Recognition of a bacterial PPM-type phosphatase domain-containing protein by a minibinder

A tryptophan on a helix was the most distinctive residue of the site on this target, a bacterial PPM-type phosphatase domain-containing protein. Beside it lay a hydrophobic patch and the edge of a β-strand. All structures were computed, and every shift in binding was a prediction, not a measurement.

Target sequence: MNTCSLPDFMEIIKPWLSSDYIQKASLDEEGRLILLFTDGIQNVYHIEDCAEAQLKGVLDDFKKRGIQVKG

Starting 90-residue minibinder: DNRIIVDITMSKKDLKKLIRVMKREMLIHFGLLEEGPYSESDMLYAVNARLAIRWLSDKKLIEFFERLKKAYEELPEGEEVTLEVTLVRQ

Backbone model:
Amino acid sequence: MNTCSLPDFMEIIKPWLSSDYIQKASLDEEGRLILLFTDGIQNVYHIEDCAEAQLKGVLDDFKKRGIQVKG
Amino acid sequence: DNRIIVDITMSKKDLKKLIRVMKREMLIHFGLLEEGPYSESDMLYAVNARLAIRWLSDKKLIEFFERLKKAYEELPEGEEVTLEVTLVRQ
């Protein structure tokens, strides 16, 4: 059983995965994904039961898409 | 487990726009409105609406929408609110 929803999460937000919509992405010390959108809205996502490597892999994907990544 | 907890921090102005976009997305979800393009500014507000629709039951979705409207009515101009929603994968 897959207990981490990160792949499903990424599929849903895929249309927003560009610097046109996301100004900055980061990962905090508690493993939360912080997305700052270009209009200034900040969403903090705590995706339970995801390995740190999976979360960092997502940040690397954001970098490849041109999104500024901090951390 | 299988949860995503979302904290959304918004001004009163942003909350008003989220409510408008959420209403449109819910009407589309319930078959009462046809899909159509968003402006780029409205598109930004649709991300959390799409997440909520995908992972909340219809009952929880309606409850979340009512929470948004109540928060808007209570939030003073110039202040921000943080709303927490728990999304459960089905």

The binder's first strand paired with the target's strand along Q42, V44, H46 and E48. Its second helix covered the tryptophan, W16, and the neighboring target residues F9, I12, I13 and F37. Each step was made on the working design, the best so far, and compared with it.

Step 1. The change R3V left predicted affinity about the same. In the binder's first strand, arginine had formed a salt bridge with target E48. Valine gave this up but kept the backbone hydrogen bond and the packing against E48, so the charge pair appeared dispensable. The change was not kept.

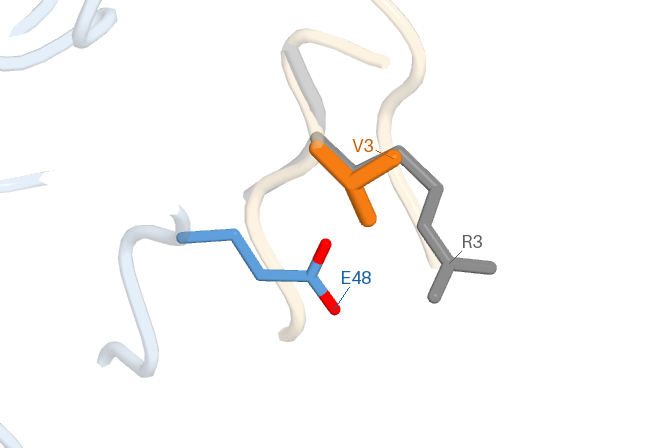
R3V beside target E48, with the old side chain in gray, the new one in orange and target residues in blue. In every panel, a dashed line is a polar contact in that particular model; only those that persist from model to model count as bonds in the text.

Step 2. With I8Y and V47Y together, predicted affinity decreased sharply, and no reliable bound arrangement emerged. Binder I8 had only grazed target I41, Q42 and N43, while V47, in the second helix, had nestled against I13, W16 and F37. A tyrosine may have been too large for either place, but their effects could not be separated. Both were discarded.

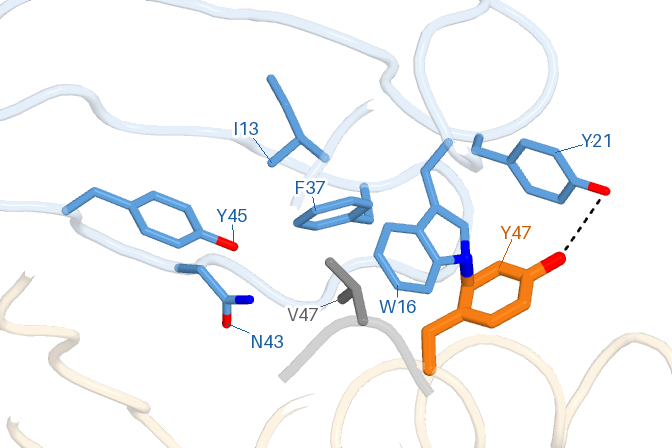
V47Y with target I13, W16, F37 and their neighbors.

Step 3. Pairing I8T with W55V also caused a large decrease in predicted affinity, and the binder could not be placed with confidence. Binder W55 had covered target D8, F9 and I12, a span that valine probably could not match. Threonine also made the binder's strand more polar at position 8, so either change might have contributed. Neither was retained.

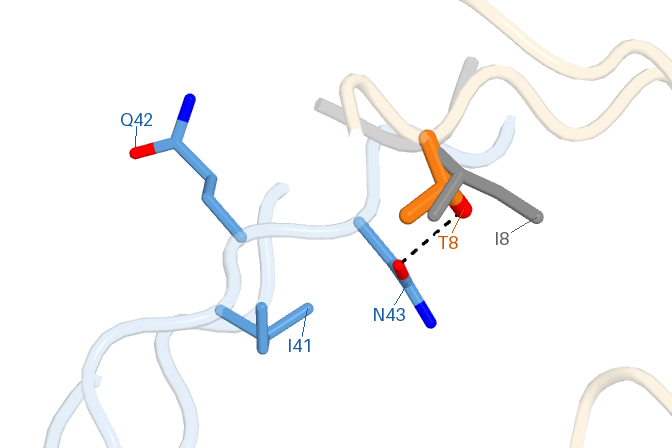
I8T near target I41, Q42 and N43.

Step 4. Predicted affinity fell steeply when N48F and L51T were combined. Both lay in the binder's second helix, where N48 had hydrogen-bonded to target N43 and Y45, and L51 had rested on F9, I12, I13 and Y45. The pair removed a polar partner from a polar spot and put a smaller, polar residue on a hydrophobic one. Without a dependable model of the complex, neither could be singled out, and both were dropped.

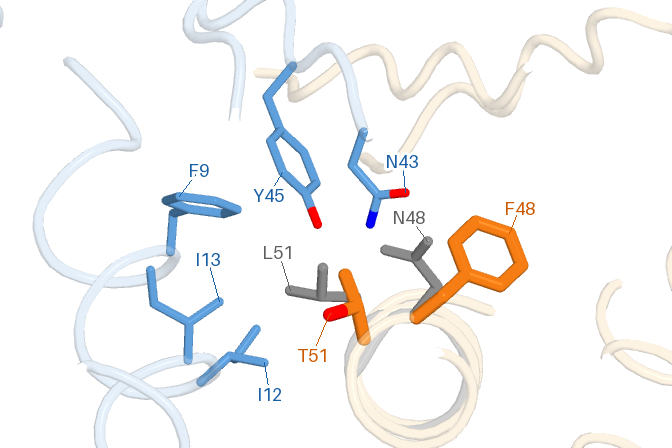
L51T and N48F with target F9, I12, I13, N43 and Y45.

Step 5. N48L alone produced a large decrease in predicted affinity, again leaving the binding mode uncertain. Leucine is close to asparagine in size but has no amide to hydrogen-bond with target N43 or Y45. The likely cost was covering polar target groups without giving them a partner, which could also have applied to phenylalanine in step 4. The binder kept N48.

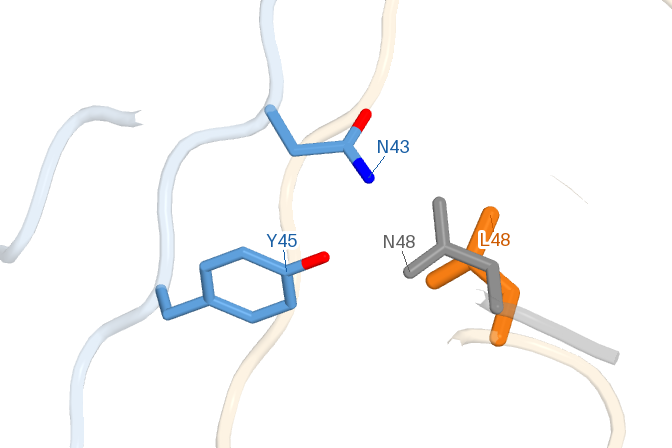
N48L facing target N43 and Y45.

Step 6. D7F made little difference to predicted affinity. This position in the binder's strand hydrogen-bonded to target V44 through its backbone, before and after the change. The ring added packing on V44, but the backbone bond seemed to be what counted, and the change was set aside.

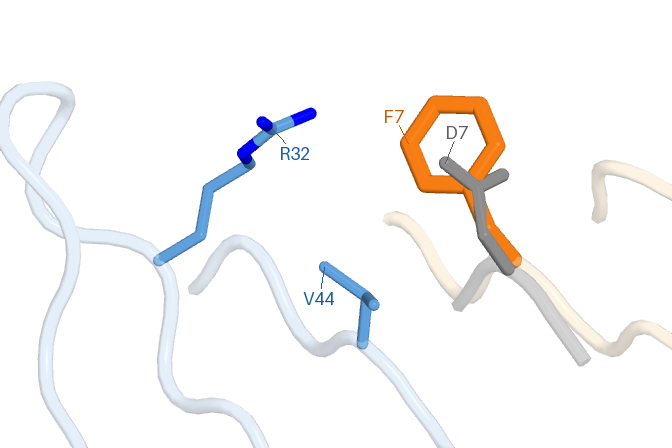
D7F near target R32 and V44.

Step 7. With D14N, predicted affinity increased greatly. Aspartate, in the binder's first helix, had lain against target I41. Asparagine kept that contact and added a hydrogen bond to the backbone of target D39. An amide can donate where a carboxylate cannot, and removing a negative charge near D39 probably helped too. Elsewhere, binder M10 met target I41 and binder N2 engaged T3 and C4, while binder N48 lost its bond to target Y45 but kept the one to N43. This variant became the working design.

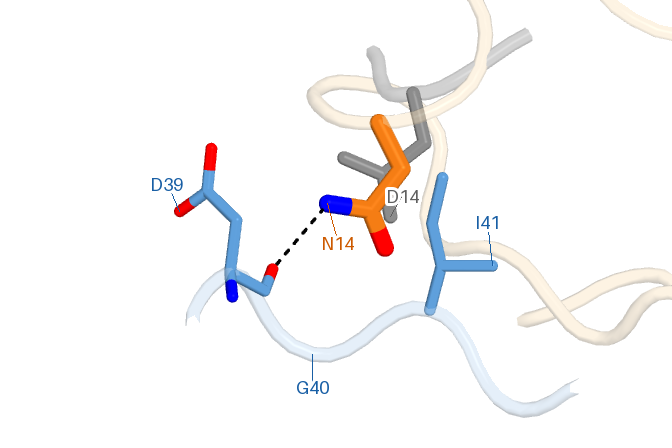
D14N beside target D39, G40 and I41.

Step 8. Predicted affinity held level after R3K. Lysine, like the arginine in the working design, packed on target E48 and paired with its backbone. Binder N2 lost its contacts with target T3 and C4 at no evident cost. As in step 1, the side chain at position 3 seemed to matter little, and the working design stood.

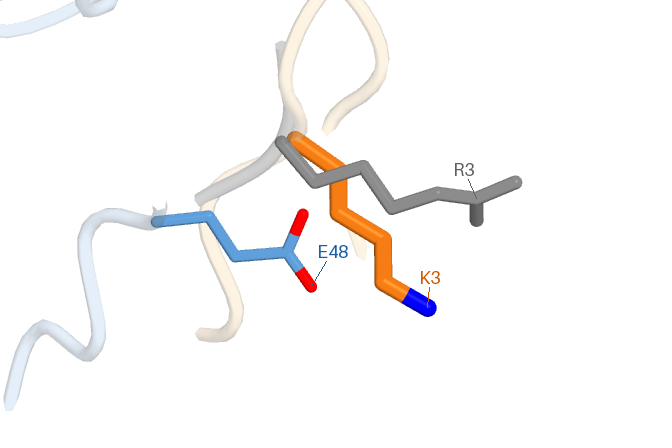
R3K alongside target E48.

Step 9. The combination of L44V and N48I brought a large decrease in predicted affinity and yielded no trustworthy complex. In the binder's second helix, L44 had reached target Y21, F37 and D39, and valine may have been too short to do so. Isoleucine could not replace the hydrogen bond from binder N48 to target N43. Since a nonpolar residue there had been enough to do comparable damage in step 5, the cost of L44V remained unknown. Both were discarded.

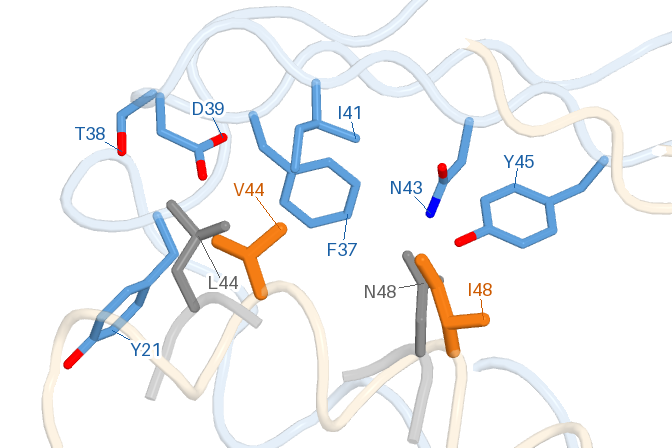
L44V and N48I with target Y21, F37, D39, N43 and nearby residues.

Step 10. A46L had no appreciable effect on predicted affinity. Alanine and leucine both touched target W16 from the binder's second helix, and the larger side chain found no new partner. This suggested a position at the rim of the interface, with room to spare. Alanine stayed.

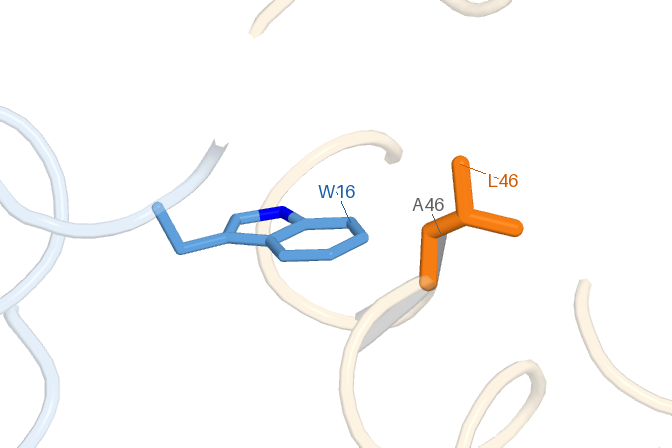
A46L next to target W16.

Step 11. I8F decreased predicted affinity. Where isoleucine had brushed the target's strand, phenylalanine pressed on target N43. Binder N48 regained its bond to target Y45, but binder D1 came close to the like-charged E48, and binder N2 lost hold of T3 and C4. The ring may have shifted the paired strands unfavorably, although the contacts did not settle the cause. The change was rejected.

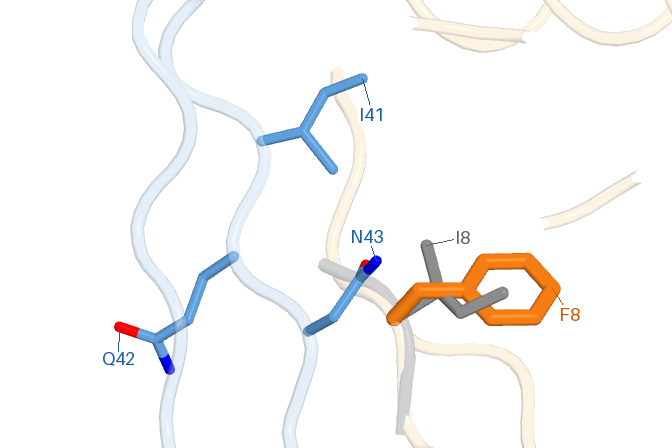
I8F against target I41, Q42 and N43.

Step 12. Together, V6L and R89Y left predicted affinity essentially unchanged. Leucine in the binder's strand packed on target N43 and Y45 as valine had. Near the binder's C-terminus, tyrosine exchanged arginine's salt bridge with target D8 for packing on S5. Binder R3 also lost its backbone bond to E48, and N2 its contacts with T3 and C4. These peripheral interactions appeared expendable or were offset, and neither change was carried forward.

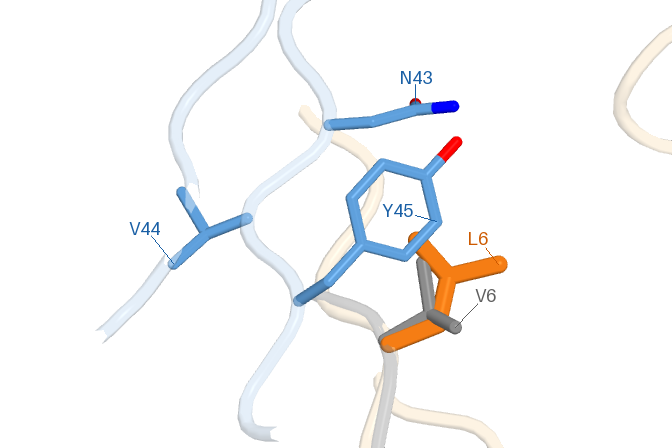
V6L with target N43, V44 and Y45.

Step 13. A decrease in predicted affinity followed I4N and D7E. Binder I4 had fitted among target S5, F9, Y45 and I47. Asparagine still touched I47 and hydrogen-bonded to S5 and the E48 backbone, but no longer packed on the aromatic rings, and binder R3 came away from E48. Glutamate at position 7 kept the backbone bond to target V44. Lost hydrophobic packing at position 4 was the more plausible cause, though I4N was not tested alone. Both were dropped.

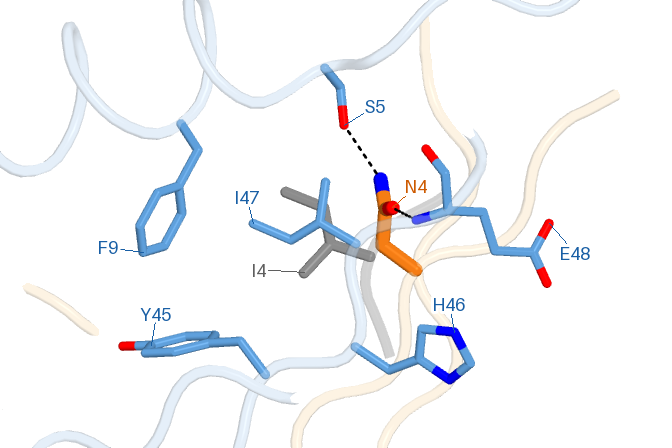
I4N among target S5, F9, Y45, H46, I47 and E48.

Step 14. D7W with A46F gave much the same predicted affinity as the working design. Tryptophan spread over target R32, V44 and H46 while keeping the backbone bond, and phenylalanine touched target W16 as alanine had. In line with steps 6 and 10, these binder positions seemed to accept bulk without profiting from it. Neither change was kept.

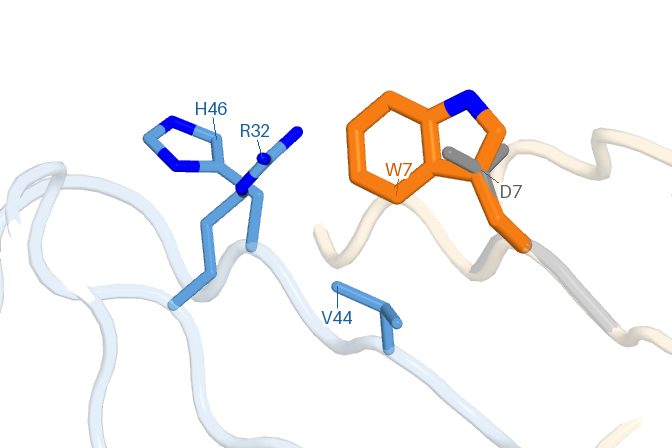
D7W over target R32, V44 and H46.

Step 15. K17N barely altered predicted affinity. Lysine, in the binder's first helix, had formed a salt bridge with target D39, whereas asparagine made no lasting contact. Charge pairs open to water often contribute little, which may have been the case here. Lysine remained.

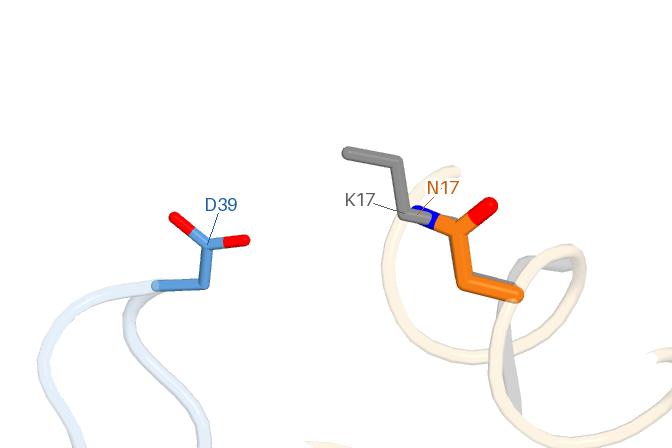
K17N near target D39.

Step 16. Predicted affinity increased when D1G was combined with R3K. Aspartate at the binder's N-terminus had lacked a stable partner, but glycine made backbone hydrogen bonds to target T3, S5 and D49. Lysine kept the pairing with target E48, and both it and binder N2 added backbone bonds to that residue, while N2 left T3 and C4. Because R3K alone had been neutral in step 8, D1G was the likelier source of the gain. Its flexibility and lack of a charged side chain probably let the terminus settle near the acidic E48 and D49. Both changes entered the working design.

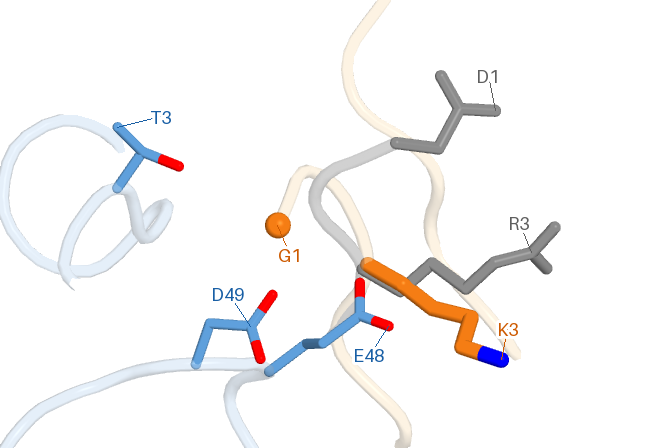
R3K and D1G with target T3, E48 and D49.

Step 17. I8V and Y45S together decreased predicted affinity. Binder I8, by now packed on target N43, became a valine that only skimmed the strand. In the second helix, binder Y45 had hydrogen-bonded to target D39 and packed on D39 and I41, and serine kept none of this. Binder K3, K17 and M43 also lost bonds to the target, and a few new contacts elsewhere evidently did not compensate. Either shortened side chain could have loosened the fit, and both changes were rejected.

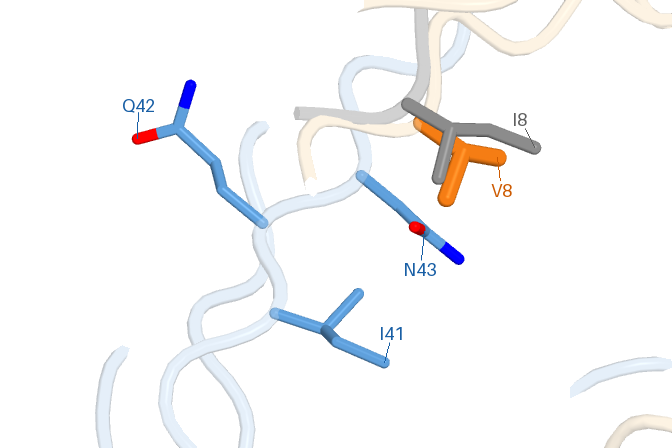
I8V beside target I41, Q42 and N43.

Step 18. V47L was roughly neutral for predicted affinity. Leucine met the same target residues as valine, I13, W16 and F37. This hydrophobic patch apparently had room for a slightly larger aliphatic group on the binder's helix but did not reward it, so valine was retained.

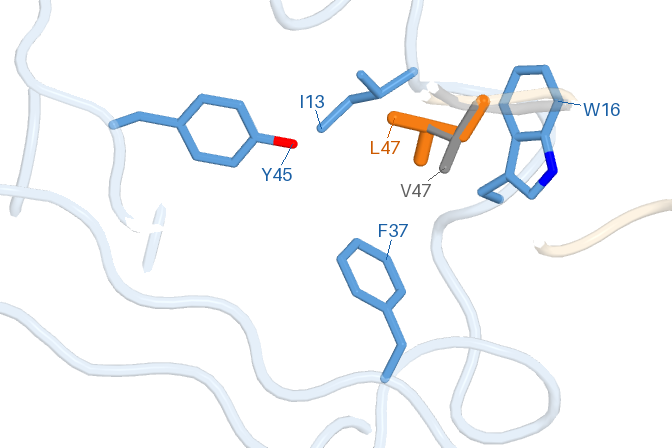
V47L against target I13, W16, F37 and Y45.

The best design was that of step 16, carrying D1G, R3K and D14N. Its predicted affinity was far above that of the starting design, and its interface was modelled with confidence.

Final sequence: GNKIIVDITMSKKNLKKLIRVMKREMLIHFGLLEEGPYSESDMLYAVNARLAIRWLSDKKLIEFFERLKKAYEELPEGEEVTLEVTLVRQ

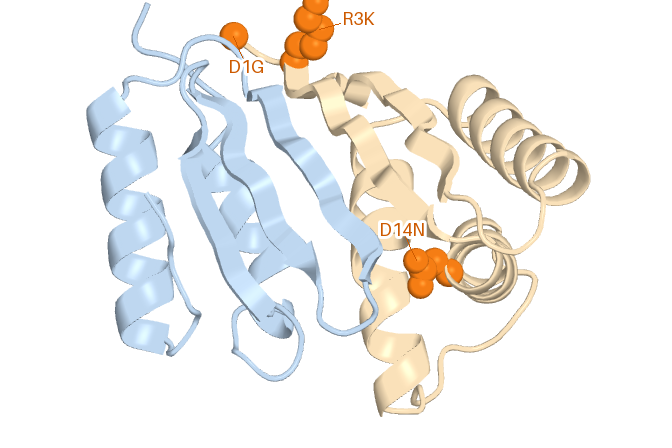
The final complex, with the target in pale blue, the binder in pale orange and the side chains that differ from the start as orange spheres.

For this target, the predictions favored a binder strand paired through positions 3, 5, 7 and 9 with target E48, H46, V44 and Q42, alongside a helix covering the patch around target W16. Binder I4, L44, V47, L51 and W55 supplied hydrophobic packing, and binder Y45 reached target D39 and I41. The case for keeping these side chains rested on their contacts and on paired changes, and leucine served equally well at 47. Isoleucine fared best at position 8.

The clearest preferences were for asparagine at binder position 14, bonding to the backbone of target D39, and asparagine at 48, facing target N43. Glycine was favored at position 1, tested together with lysine at 3. Extra bulk at 7 and 46 brought no predicted gain, and the salt bridges from 3, 17 and 89 appeared optional. The predictions argued against nonpolar residues at 48, an aromatic ring at 8, and aspartate at 14 or, probably, at 1, where the binder approached acidic parts of the target.